# Reading a nanobody's interface with ribosomal protein uL22

The target is large ribosomal subunit protein uL22 from Thermosynechococcus vestitus.

Target sequence: MVSTSSPTARACAKYVRMSPHKVRRVLDQLRGRTYRDALIMLRFMPYRACEPITKVLRSAAANATHNLGLDPATLVISQAYADQGPCLKRFRPRAQGRAYQIRKPTCHITIAVAPQNTADES

Starting nanobody, numbered sequentially rather than by an antibody scheme: QWQLVESGGGLVQAGGSLRLSCTASGFTVSTNHMGWYRQTAGNEREWVAFILSSGVIGYADSVKGRFTISRDNAKNTVYLQMNSLKPEDTAVYYCATLGPYDYEELSWGQGTPVTVSS

Computed backbone of the complex, before any changes:
């Protein structure tokens, strides 16, 4: 189904320095929620992932308002997902003079919002 | 000035049940966002559940299916029904509120200790 009858706005944050698994736990709670309730939910959850997710969510809502003229009060989260990004390689010094490699995961966070009455159209 | 008072904690055997209560004074639970957290010694507080003023409910993955949050507006009280308790549920449980305005910070009660013995 083409979603040409359902305006959506999205935002993406790339190379977020945390594992996609930590981010997905929060995103799964948000999918399908209204924009307002999602913002409140993110303030309850004391996870590091909530900060970048909130930024992406606010950006998606701002895109809906700015580009599509949509009222934030009507928005729901139609998509919320994280893709695996590259692992950052770090070297940690040791007292014995050898560094060792630590791999740091990254992810890309995408959130899309749509007006409440058209969010379920497929 | 407002308060949150938790009660209902205690010692319970693994597999047992316990119901925690959080009674609010100075504000109405139905018009505020309410939640439960827990904390073990040496660790940060862990989110357990919330019930928003809109009625939206959420649970942490570790308790989903075992714990139920609810509220009784006539008693101005929020409950956490804890079933199938495990030793890892041992913690001090805190009631929390986030007011209806976006700028408000999370506020806590004093906590009620729960111990689950194996």
């Amino acid at each position: 189904m083409v979603s040409t009858s359902s305006p959506t706005a999205r935002a993406c944050a790339k190379y977020v320095r945390m594992s996609p698994h930590k981010v997905r736990r929060v995103l799964d709670q948000l999918r399908g929620r209204t924009y307002r309730d999602a913002l409140i939910m993110l303030r309850f959850m004391p996870y590091r992932a909530c900060e970048p997710i909130t930024k992406v969510l606010r950006s998606a809502a701002a895109n809906a308002t700015h580009n599509l003229g949509l009222d934030p009060a009507t928005l729901v989260i139609s998509q919320a997902y994280a893709d695996q990004g590259p692992c950052l390689k770090r070297f940690r010094p040791r007292a014995q003079g050898r560094a060792y490699q630590i791999r740091k995961p990254t992810c890309h966070i995408t959130i899309a919002v749509a007006p409440q009455n058209t969010a379920d159209e497929s | 000035q407002w308060q949150l008072v938790e009660s209902g904690g205690g010692l319970v055997q693994a597999g047992g049940s316990l119901r925690l209560s959080c009674t609010a004074s100075g504000f109405t639970v139905s018009t505020n966002h309410m939640g439960w957290y827990r904390q073990t010694a040496g660790n940060e507080r862990e989110w357990v559940a919330f019930i928003l003023s809109s009625g939206v409910i959420g649970y942490a993955d570790s308790v989903k299916g075992r714990f139920t949050i609810s509220r009784d507006n006539a008693k101005n009280t929020v409950y956490l029904q804890m079933n199938s308790l495990k030793p890892e549920d041992t913690a001090v449980y805190y009631c929390a509120t986030l007011g209806p305005y976006d700028y408000e910070e999370l506020s806590w009660g004093q906590g009620t200790p729960v111990t689950v013995s194996s």

However plausible they look, all structures and binding effects here are computed, not measured.

## The binder's CDR loops around target F44 and R43

The first mutant combines L52H in CDR2 with L106W in CDR3. Both leucines rest against target F44, and L52 also meets target D37 and I40. For binding, the pair is predicted to be very harmful. No reliable pose emerges, so disrupted hydrophobic packing is only a guess, and the starting design remains the baseline.

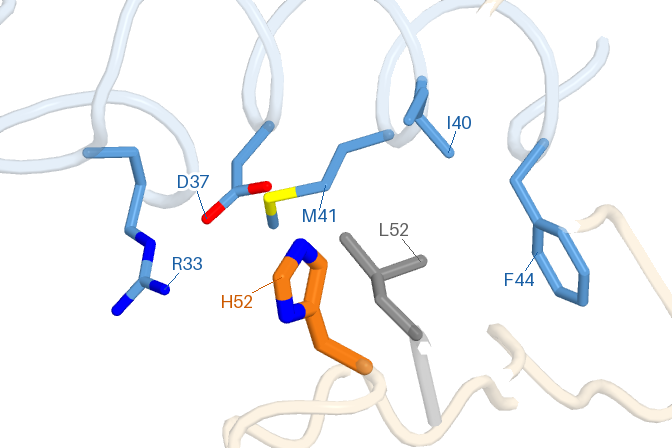
L52H near target D37, I40 and F44, with the old side chain gray, the new one orange and target residues blue. Each close-up shows one of several predicted models, with close polar atoms joined by dashes; the text goes by what most predictions agree on, which may be fewer bonds.

L98Q and E104Y alter CDR3, where L98 contacts target R43 and F44, and E104 makes a backbone hydrogen bond to that arginine. This mutant is predicted to fall far short of the baseline. Its placement is uncertain; polar glutamine may suit the aromatic ring poorly, but either mutation could be responsible.

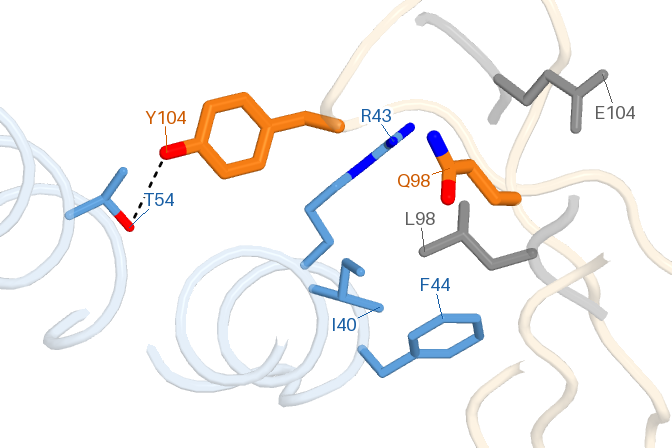
L98Q and E104Y near target I40, R43 and F44.

Y103W enlarges a CDR3 residue that only grazes target R43. Compared with the baseline, predicted affinity is essentially unchanged, and the mutation is not kept. Tryptophan stays just as peripheral, which may explain why, although binder D61 and D102 now reach target R25 and R58, respectively.

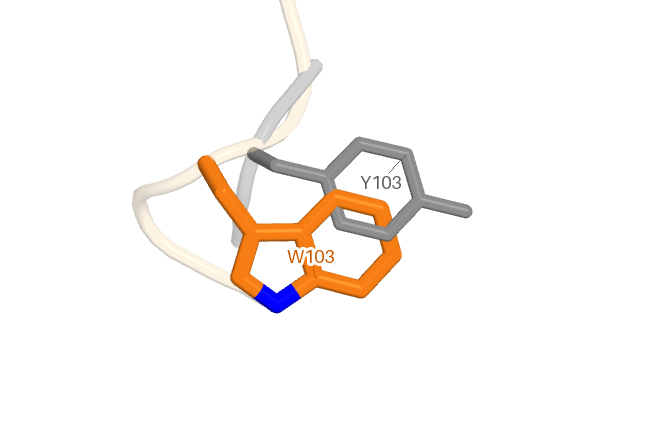
Y103W, with no target residue close enough to draw.

H33V and F50W change two neighbors of target F44: H33 in CDR1 also touches target I40, and F50 in CDR2 touches target M41. Given both, binding is expected to be greatly diminished. Without a dependable pose, the effects of shrinking one side chain and enlarging the other remain unexplained.

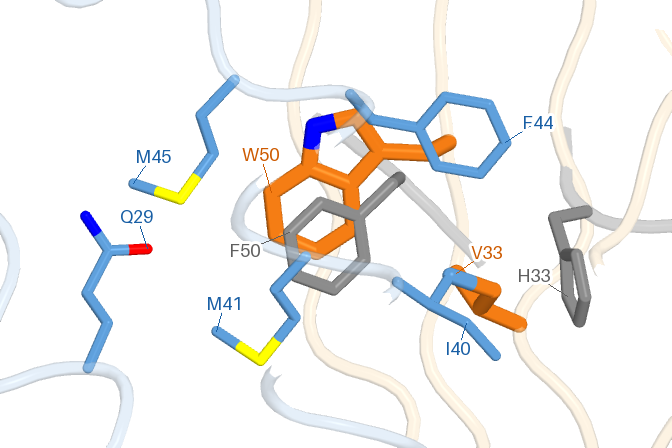
F50W and H33V near target I40, M41 and F44.

F50R replaces the ring against target M41 and F44, while G58Q adds a side chain where glycine skims target Q29. The computed effect on binding is severely harmful. The mutant has no convincing placement, perhaps because a charge is costly to bury against nonpolar residues, or because glutamine needs too much room.

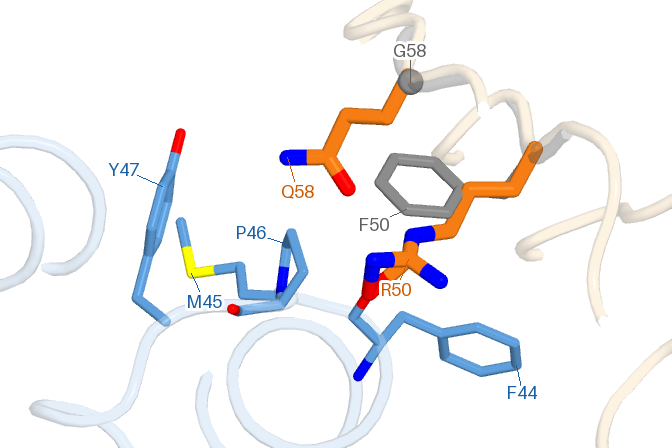
F50R and G58Q near target F44, M45, P46 and Y47, with the old binder laid onto the new pose.

D102E and E104D lengthen one CDR3 acid and shorten another, both making backbone hydrogen bonds to target R43. The mutant outperforms the baseline in the prediction and replaces it. Both bonds persist, while E102 touches target L39 and forms a salt bridge with target R58. Glutamate's extra reach may help, though neither mutation is tested alone.

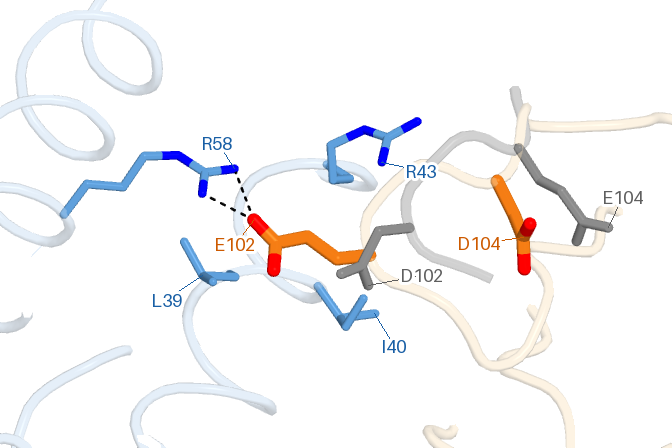
D102E and E104D near target L39, R43 and R58.

## The hydrophobic patch at target I40, M41 and F44

L52R and L98D put charges in place of two leucines that contact target F44. Relative to the new baseline, the mutant shows a large loss of predicted affinity. No trustworthy pose results; charged groups probably make poor partners for this greasy surface.

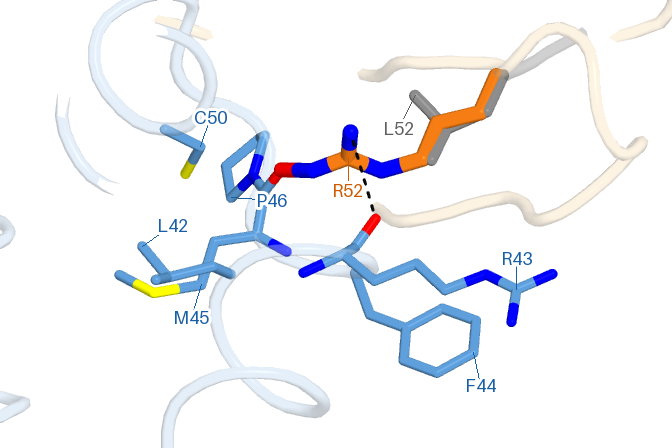
L52R near target R43, F44 and M45, with the old binder laid onto the new pose.

G35Y enlarges a CDR1 glycine that scarcely meets target F44, and F50M puts a flexible chain where the ring contacts target M41 and F44. Much weaker binding is expected. The pose is unresolved, so crowding by tyrosine is just one possibility.

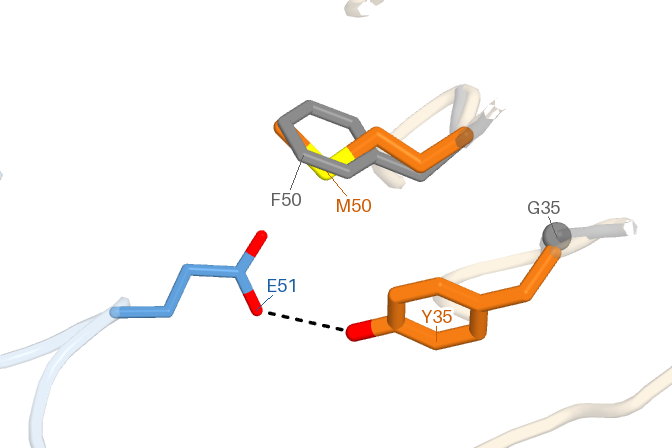
F50M and G35Y with target E51, the old binder overlaid on the new pose.

F50L trims the side chain against target M41 and F44, and Y103Q replaces the tyrosine brushing target R43. The pair is predicted to benefit binding and joins the baseline. L50 keeps both partners, Q103 remains peripheral, and binder I57 and Y59 gain backbone hydrogen bonds to target R33 and Q29, respectively, the latter also seen at the start. Leucine may let CDR2 settle closer.

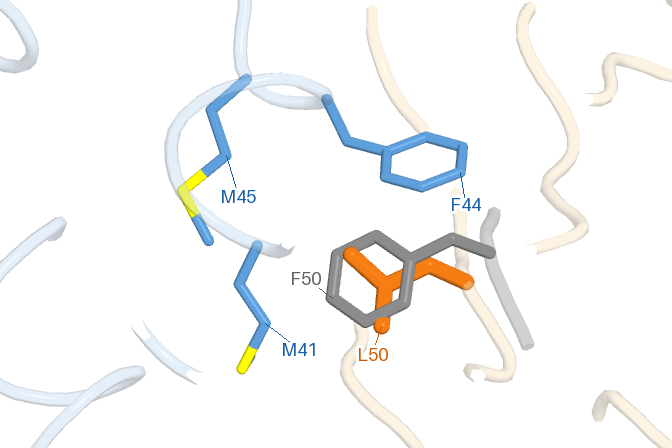
F50L near target M41, F44 and M45.

L50F restores the ring where leucine meets target M41 and F44, while G58F replaces the glycine near target Q29. This binder is modelled to underperform the baseline by a wide margin. F50 shifts to target F44 and M45, F58 lies against target R33 and M41, and binder S54 loses its hydrogen bond to target D37. The added bulk seems to displace CDR2.

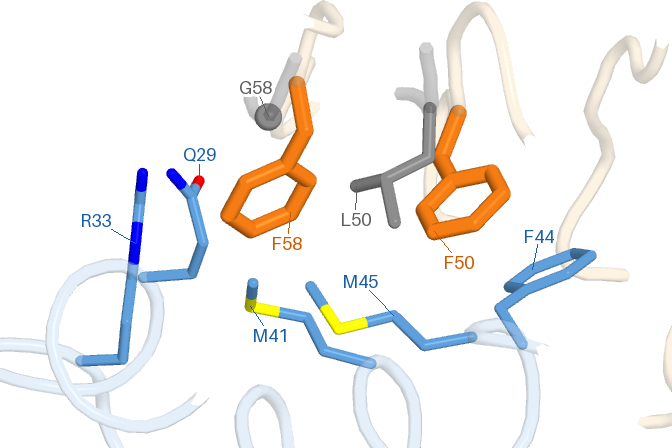
L50F and G58F near target R33, M41, F44 and M45.

H33M replaces the histidine against target I40 and F44, and L50I moves the branch point of the side chain against target M41 and F44. Predicted affinity drops far below the baseline's. No credible pose explains this, but since both replacements are hydrophobic, greasiness alone appears insufficient.

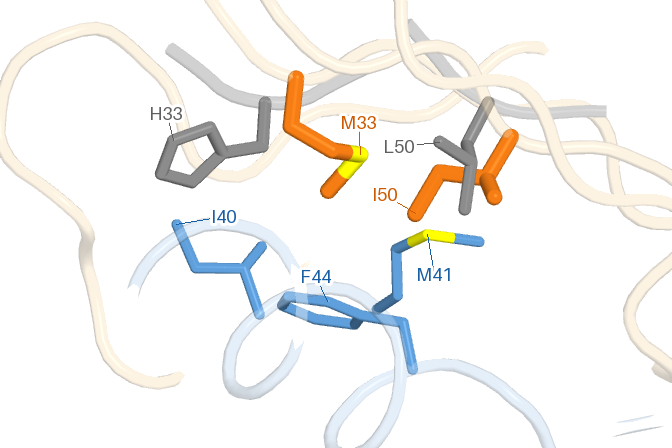
L50I and H33M near target I40, M41 and F44.

## Around the charged target residues D37 and R43

V56T introduces a hydroxyl where CDR2's valine touches target R33 and D37. Binding is expected to improve slightly, and the mutation enters the baseline. Threonine keeps the arginine contact and hydrogen-bonds to the aspartate, so it probably helps by adding polarity within nearly the same shape.

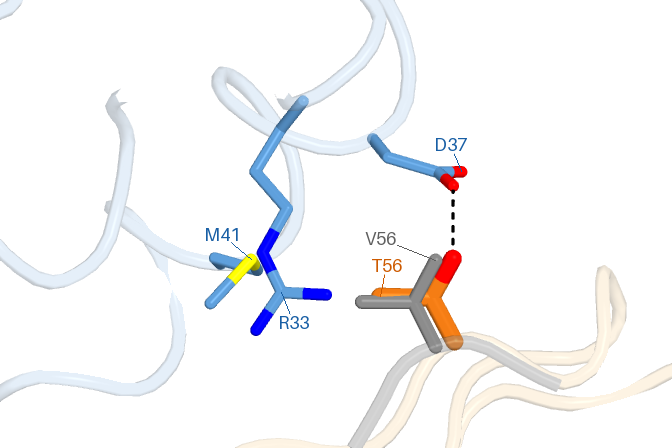
V56T near target R33, D37 and M41.

G35V enlarges the glycine grazing target F44, and E102Y replaces a residue with a backbone hydrogen bond to target R43. Together they are predicted to harm binding badly. V35 now contacts the target phenylalanine, but Y102 has no steady partner, and binder D104 loses its backbone bond to target R43 as binder Q103 gains one. Either mutation might have shifted CDR3.

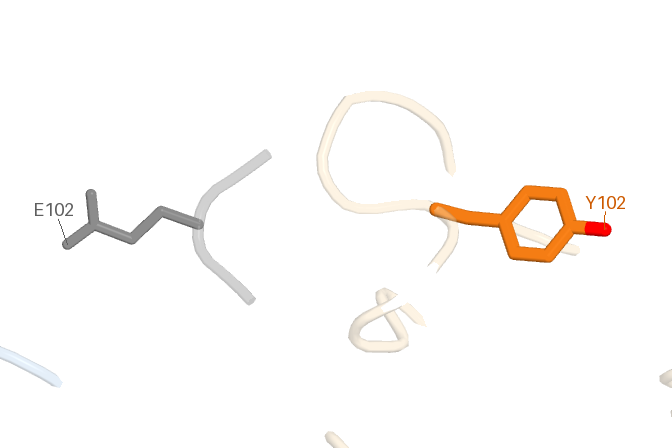
E102Y, with the old binder laid onto the new pose and no target residue close enough to draw.

## The binder's CDR2 along target M41

L50W enlarges the leucine against target M41 and F44, while S54H replaces a serine hydrogen-bonded to target D37. The mutant trails far behind the baseline in predicted binding. H54 keeps that bond and W50 adds target M45, but binder W47 loses target M45 and P46. The larger ring may gain its contact at this framework neighbor's expense.

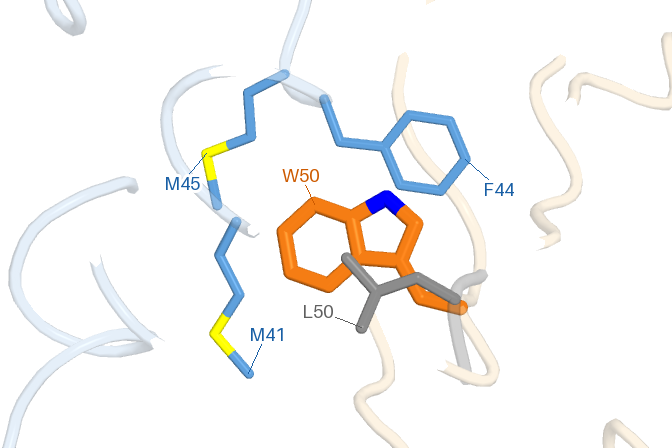
L50W near target M41, F44 and M45.

L50F alone returns phenylalanine to the site facing target M41 and F44. Against the baseline, computed affinity falls sharply. The ring keeps both partners, and binder T56 loses contact with target R33, a small change for so large an effect. Still, this reversal suggests that leucine contributed to the earlier gain from F50L with Y103Q.

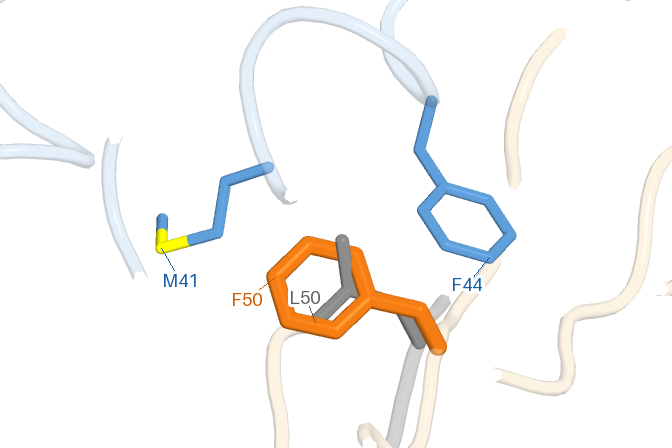
L50F near target M41 and F44.

G58L adds a side chain where glycine lightly touches target Q29 and R33. Given this mutation, binding is expected to be far weaker. L58 contacts both, plus target M41, but binder I57 and Y59 lose their backbone hydrogen bonds to the target. Leucine probably wedges apart surfaces that glycine lets meet.

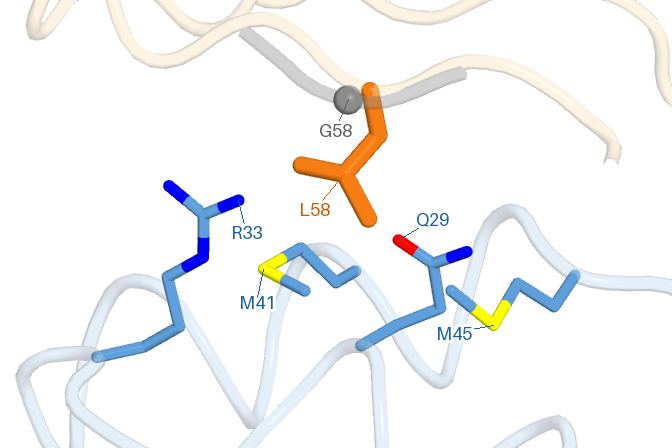
G58L near target Q29, R33 and M41.

## The whole interface

The best design carries F50L, V56T, D102E, Y103Q and E104D. It has a confidently modelled interface and is predicted to bind far better than the start.

Final sequence: QWQLVESGGGLVQAGGSLRLSCTASGFTVSTNHMGWYRQTAGNEREWVALILSSGTIGYADSVKGRFTISRDNAKNTVYLQMNSLKPEDTAVYYCATLGPYEQDELSWGQGTPVTVSS

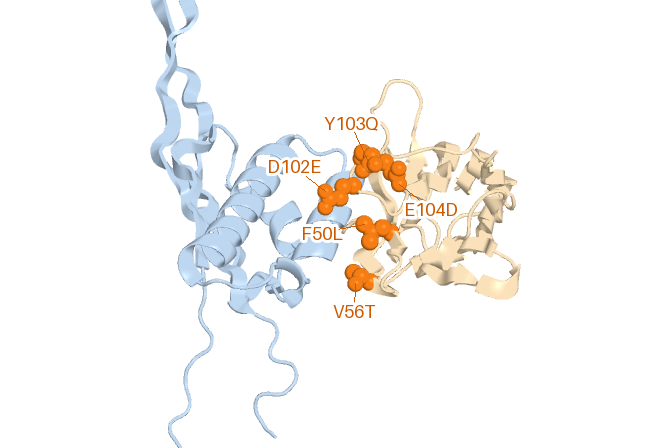
The final complex, with the target pale blue, the binder pale orange and side chains that differ from the start as orange spheres.

The predictions favor a largely nonpolar cradle for target F44, built from binder H33, Y37, L50, L52, L98 and L106, with binder W47 covering target M45, P46 and Y47. Leucine is preferred over phenylalanine at binder position 50, and glycine over leucine at 58, where open space seems to permit the neighboring backbone hydrogen bonds.

Around this core, they favor small hydroxyl side chains at binder positions 54 and 56 for target D37, and the binder pair E102 and D104 with its backbone bonds to target R43. The salt bridge to target R58 is absent from the final model, and binder position 103 appears tolerant.

They disfavor mutants that put charge into the cradle or bulk at binder positions 35, 50 and 58, although only the last two positions are tested singly. An added contact is no guarantee of better predicted binding when it disturbs those already in place.